Designing a minibinder for a Mesorhizobium transglycosylase

How can one small protein suit a surface that is greasy in some places and charged in others? This site, on a transglycosylase SLT domain-containing protein from an unclassified Mesorhizobium, mixes nonpolar helical faces with acidic and basic side chains. A binder must cover the former without stranding the latter away from water or a partner.

The target sequence: MHCAAAPERTRETFKAFATCQASLYGLEPVLAHAVMEIESRFDPAVRGADGEIGLMQVMPATARMLGFRGSPEELGEPATNIAFGVRYPAQEKCGTAASKTLRSG

The 75-residue starting binder: GASETRRQIRKFVPEVFKKHKIEPDSPLTSEDIVNDPEVKKEIEEFVSKLPEEDREAAPHAIQYVTMQELMKGKQ

In silico complex, binder last:
Amino acid sequence: MHCAAAPERTRETFKAFATCQASLYGLEPVLAHAVMEIESRFDPAVRGADGEIGLMQVMPATARMLGFRGSPEELGEPATNIAFGVRYPAQEKCGTAASKTLRSG
Amino acid sequence: GASETRRQIRKFVPEVFKKHKIEPDSPLTSEDIVNDPEVKKEIEEFVSKLPEEDREAAPHAIQYVTMQELMKGKQ
């Protein structure tokens, strides 16, 4: 199964694609939606002061670490940006992490 | 454009890690951190100072940024 990006560039289509990507990688969809709300206001053209790109404000170095080999403009494309924005934090689930407390005593 | 809330969250999360001595090799998940009673109280106080329009989304954005911060320590 893979996610299909709708051609319309709207809040709704970005959220739907992010929900699909989050489900594939085990991230709660609400986290991806909230990030787009706060980080870019759902505007794929946003660029951050430290070089962050697009809807989920992905660092190019993060995308490259995950295998992205395209241009910054390509990383700014909504489907690409969301995919990498979801994949990086979703790696949190790769360990043997059981629910734990910050404080042991 | 990037909002002031975005900037504040990305400054806040590393400060939480430093205050609570969350190490780079921590086995904690983002959920463990944001649900800690002391951290949760700090998040609630931080969020209460944000523009009203950002308050619903901000706790979730904070958890996402916490996940990113944890990933830096697991490389």

Every structure and binding outcome here is computed, and nothing has been measured. Each design makes replacements in the binder and is compared with the parent sequence, the best so far.

Design 1. Binder Asp32 rests against target Ser99 and Lys100, hydrogen bonding to the lysine's backbone. Could you say whether Asp32→Gln is favourable for binding? Prediction: neutral, so the parent stays. Gln32 makes no lasting contact, which suggests that these interactions are dispensable.

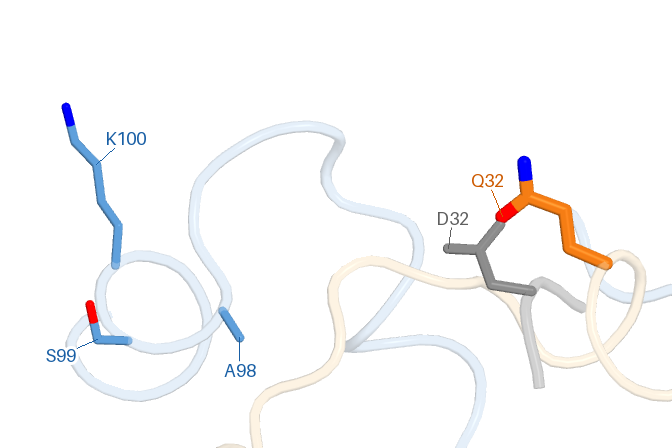
Asp32→Gln near target Ser99 and Lys100, with the old side chain gray, the new one orange and target residues blue. In every panel, a dashed line is a polar contact in that particular model; the discussion ignores those that don't recur across predictions.

Design 2. Asp32 lies by target Lys100, while His60, on the binder's fourth helix, meets target Val30, Leu31 and Ala34. Does Asp32→Glu with His60→Tyr gain or lose affinity? Prediction: it gains, and becomes the parent sequence. Glu32 keeps the backbone hydrogen bond, Tyr60 covers the same nonpolar patch, and binder Arg10 adds a salt bridge to target Glu52. The larger ring may suit that patch, but neither replacement can be credited alone.

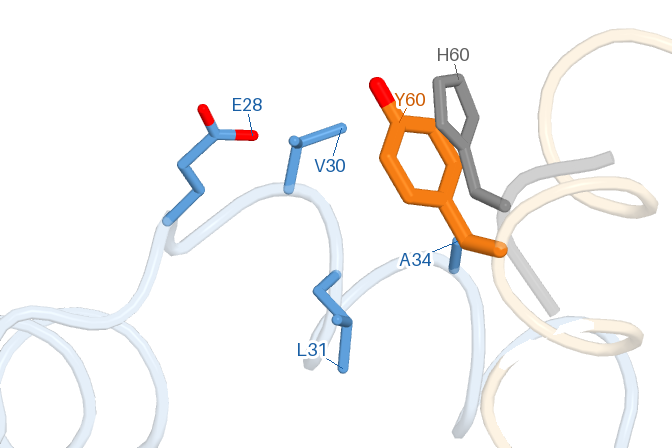
His60→Tyr beside target Val30, Leu31 and Ala34.

Design 3. Glu32 touches target Lys100. Tyr64, on the fourth helix, nestles against target Val35, Met56 and Pro89 and hydrogen bonds to the Met56 backbone. Is binding diminished, preserved or enhanced by Glu32→Trp with Tyr64→Trp? Prediction: diminished. Trp32 loses touch with the target. Trp64 reaches further nonpolar residues but lacks the hydrogen bond, and the binder shifts, perhaps to accommodate its bulk.

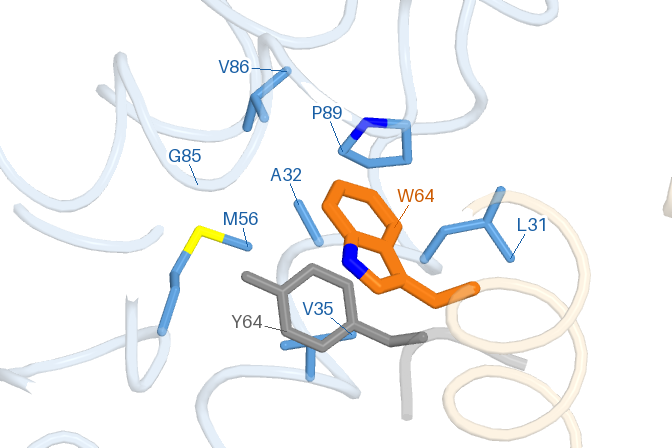
Tyr64→Trp among target Leu31, Val35, Met56 and Pro89.

Design 4. Glu38, on the third helix, forms a salt bridge with target Arg103. Gain, loss or no change from Glu38→Leu? Prediction: essentially no change, and the parent stays. The bridge disappears, as does binder His20's hydrogen bond to Arg103, so both seem to contribute little.

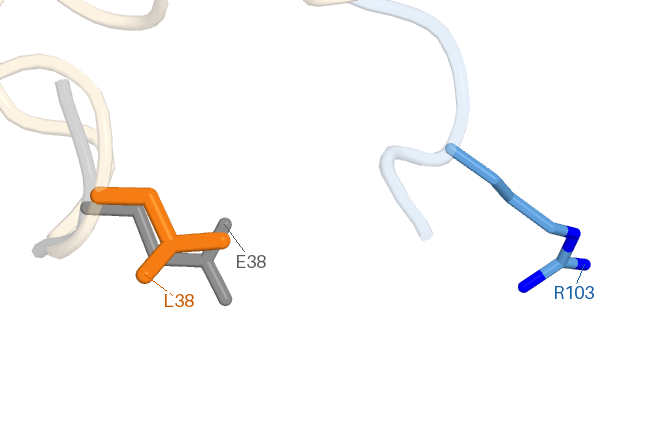
Glu38→Leu near target Arg103.

Design 5. Arg6, on the first helix, forms salt bridges with target Glu39 and Glu52 and hydrogen bonds to target Gln57. Lys72, on the fourth, pairs with target Asp50. Following Arg6→Gln and Lys72→Gly, how does the binder compare with its parent? Prediction: it binds far worse. Gln6 retains only Glu39, and Gly72 has no steady partner. Removing two positive charges from an acidic region is the likely cause, though their shares are unknown.

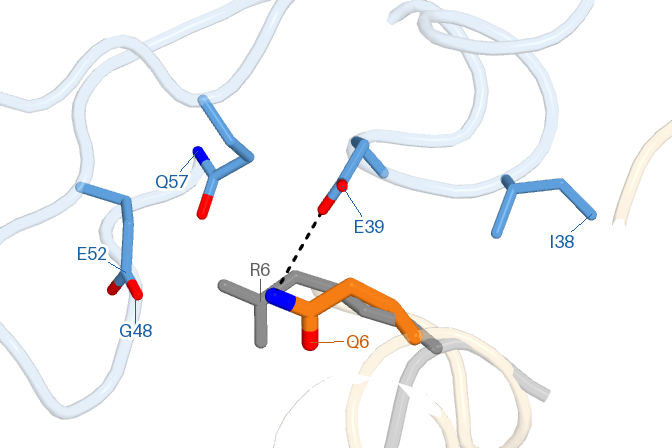
Arg6→Gln near target Glu39, Glu52 and Gln57.

Design 6. Pro27, in a loop, grazes target Lys100, and Val65, on the fourth helix, grazes target Glu39. If the parent acquires Pro27→Ser and Val65→Ile, which way does binding move? Prediction: probably nowhere, so neither is kept. Ser27 hydrogen bonds to Lys100 and Ile65 leans on Glu39, yet the added contacts bring no evident benefit.

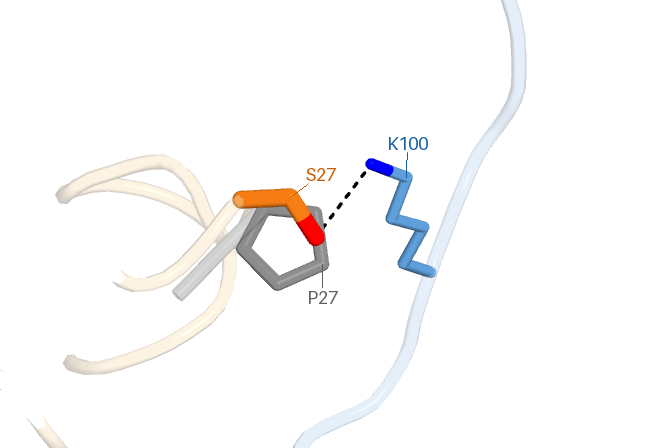
Pro27→Ser beside target Lys100.

Design 7. In the parent, Glu32 bonds to the backbone of target Lys100, and Tyr64 to that of target Met56. Would you call Glu32→Asp with Tyr64→Trp favourable? Prediction: no, unfavourable. Both residues still touch the target, but both hydrogen bonds are gone. Trp64 is common to this design and design 3, making it the likelier cause, although it is never tested alone.

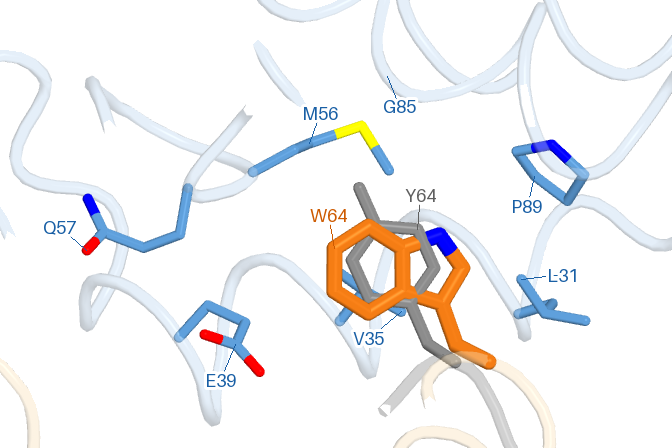
Tyr64→Trp among target Val35, Glu39, Met56 and Pro89.

Design 8. Arg6 links target Glu39, Glu52 and Gln57. Does Arg6→Asn gain or lose affinity? Prediction: it loses. Asn6 merely rests on target Ile38 and Glu39. This single replacement shows that the arginine matters in the model, probably because its length and charge let it engage both carboxylates.

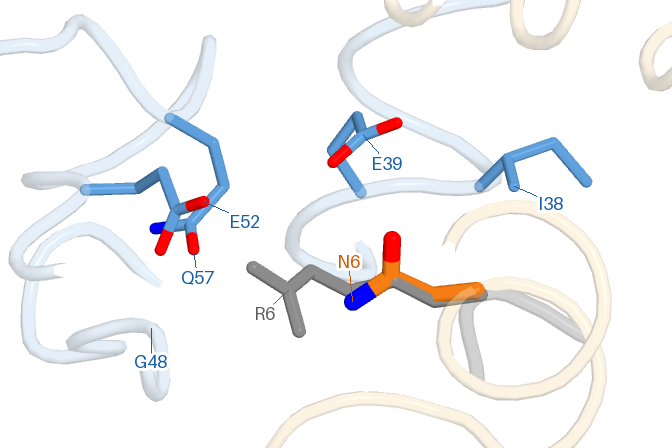
Arg6→Asn near target Ile38, Glu39 and Glu52.

Design 9. Leu28, in a loop, lies along target Lys100, Thr101 and Leu102. Ala57, on the fourth helix, sits against target Ala34 and Ile38. Is binding diminished, preserved or enhanced by Leu28→Ala with Ala57→Met? Prediction: diminished. Ala28 keeps only Leu102, while Met57 extends to target Val30. Lost loop packing or crowding between helices could each be responsible.

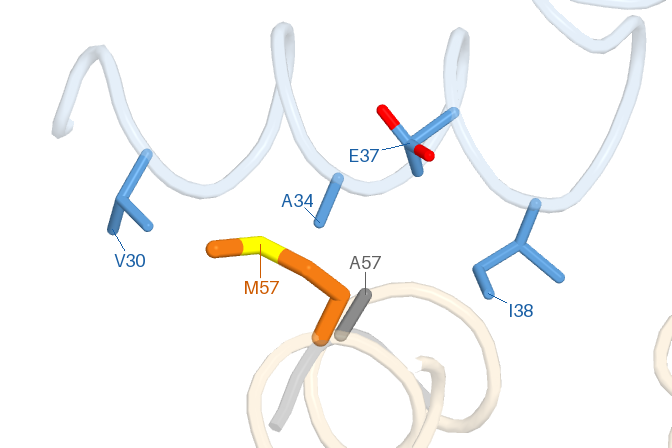
Ala57→Met against target Val30, Ala34 and Ile38.

Design 10. Arg10, on the first helix, forms salt bridges with target Glu39 and Glu52. Gain, loss or no change from Arg10→Lys? Prediction: loss. Lys10 pairs with target Asp50 and Glu52, leaving Glu39. Charge alone seems insufficient, and arginine's broad guanidinium group may span the two glutamates better.

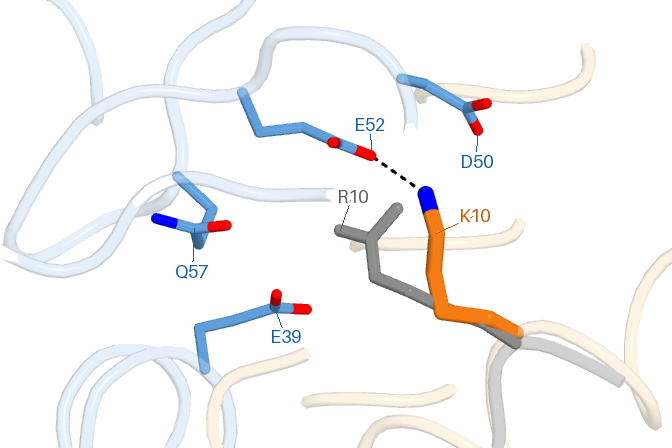
Arg10→Lys near target Glu39, Asp50 and Glu52.

Design 11. Glu38 pairs with target Arg103 in the parent. Following Glu38→Ser, how does the binder compare? Prediction: it binds comparably, and the parent stays. Like leucine, serine makes no steady contact here. The salt bridge may do little more than repay the cost of taking its charges out of water.

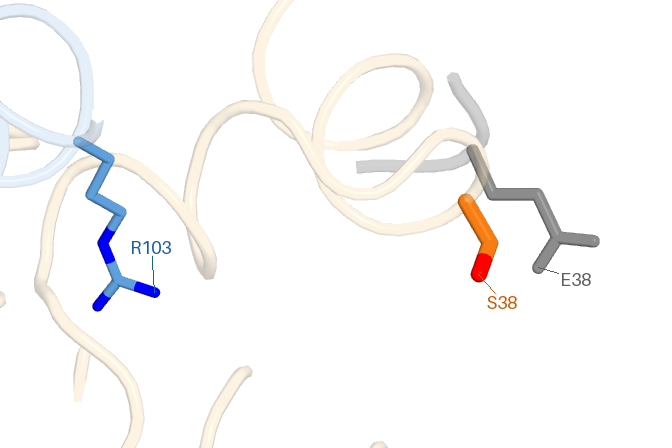
Glu38→Ser near target Arg103.

Design 12. Thr29, in a loop, touches target Glu92 and Thr96. Asp54, on the fourth helix, touches target Ile38 and forms a salt bridge with target Arg41. Were the parent to acquire Thr29→Asn and Asp54→Asn, where would binding go? Prediction: downward, most likely. Asn29 loses Thr96, and Asn54 keeps Ile38 but not the bridge. The missing charge is a plausible cause, though it is not isolated.

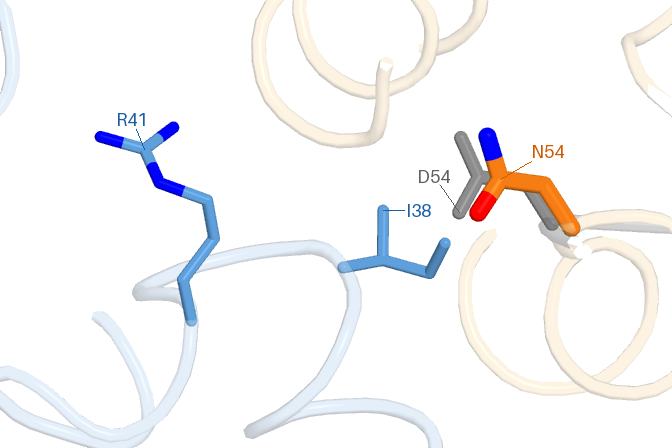
Asp54→Asn beside target Ile38 and Arg41.

Design 13. Leu28 lines the target loop from Lys100 to Leu102, and Asp54 meets target Ile38 and Arg41. Could you say whether Leu28→Phe with Asp54→Gly is favourable? Prediction: no, unfavourable. Phe28 keeps leucine's partners, whereas Gly54 loses the salt bridge and scarcely reaches Ile38. Suspicion again falls on position 54, where glycine could also loosen the helix.

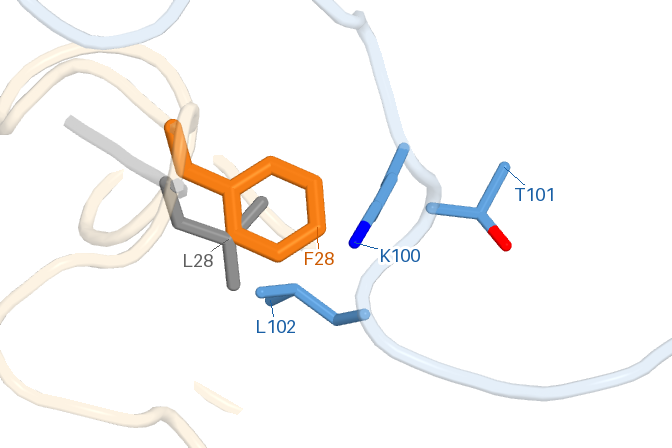
Leu28→Phe along target Lys100, Thr101 and Leu102.

Design 14. Ala2, near the binder's N-terminus, only brushes target Arg41. Does Ala2→Ile gain or lose affinity? Prediction: it gains, and becomes the parent sequence. Ile2 lies near target Val46, Arg47 and Gly48 but touches them only faintly, so the contacts do not explain the improvement.

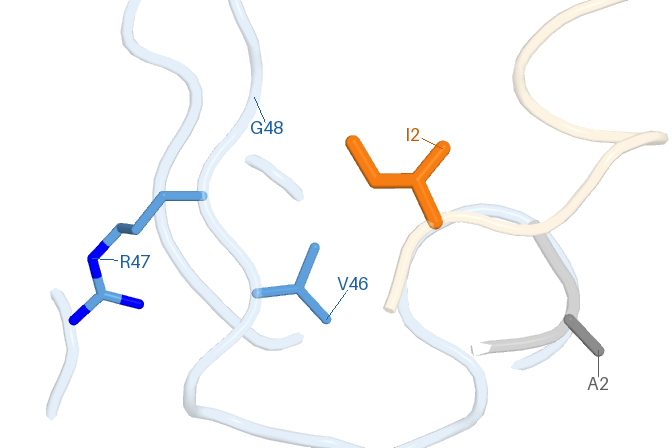
Ala2→Ile near target Val46, Arg47 and Gly48, with the old binder overlaid on the new pose.

Design 15. Leu28 contacts target Lys100 to Leu102, and Tyr64 contacts target Val35, Met56 and Pro89. Is binding diminished, preserved or enhanced by Leu28→Met with Tyr64→Arg? Prediction: diminished. Met28 loses its hold on the loop. Arg64 keeps Val35 and the Met56 backbone hydrogen bond, but no longer packs against Met56 or Pro89. Either loss could matter, and a charge probably suits this nonpolar spot poorly.

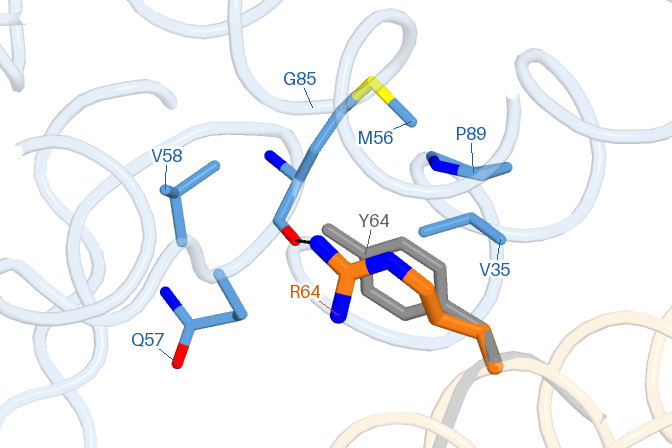
Tyr64→Arg among target Val35, Met56 and Pro89.

Design 16. Tyr60 covers target Val30, Leu31 and Ala34. Gain, loss or no change from Tyr60→Phe? Prediction: essentially no change, so tyrosine stays. Phe60 covers the same residues, suggesting that the ring does the packing and the hydroxyl is optional.

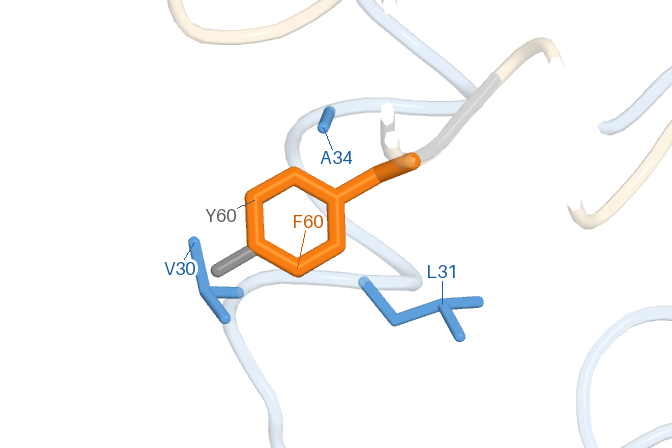
Tyr60→Phe beside target Val30, Leu31 and Ala34.

The best overall is design 14, which carries Ala2→Ile, Asp32→Glu and His60→Tyr. It is predicted to bind far better than the starting binder, with a confidently modelled interface.

Its sequence: GISETRRQIRKFVPEVFKKHKIEPDSPLTSEEIVNDPEVKKEIEEFVSKLPEEDREAAPYAIQYVTMQELMKGKQ

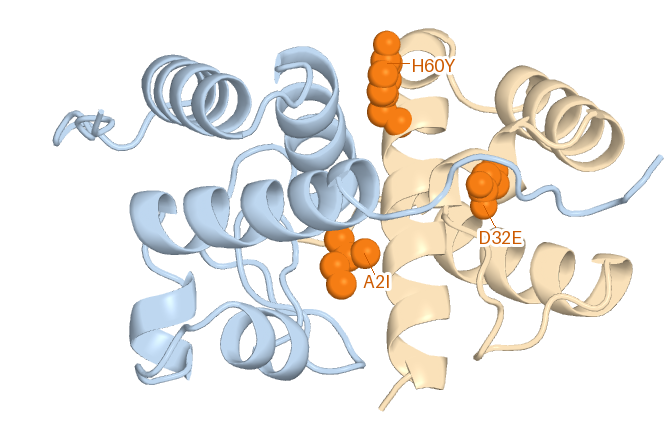
The final complex, with the target pale blue, the binder pale orange and side chains that differ from the start as orange spheres.

What, then, does this target want? The clearest predicted preference is for arginine at binder positions 6 and 10, facing target Glu39 and Glu52. Avoid short neutral residues at 6 and even lysine at 10. Along the fourth helix, the predictions favor tyrosine or phenylalanine at 60 over target Val30, Leu31 and Ala34, and tyrosine at 64, where it combines nonpolar packing with a bond to the target's Met56 backbone. Designs with tryptophan or arginine at 64 fare worse, though always alongside another replacement.

On similarly paired evidence, the predictions favor keeping binder Asp54 opposite target Arg41, Lys72 opposite target Asp50, a small Ala57 against target Ala34 and Ile38, and Leu28 along the target's Lys100 to Leu102 loop. They also favor isoleucine over alanine at 2, for unclear reasons. Binder positions 27, 32, 38 and 65 appear more forgiving, so a contact made or broken there need not change predicted binding.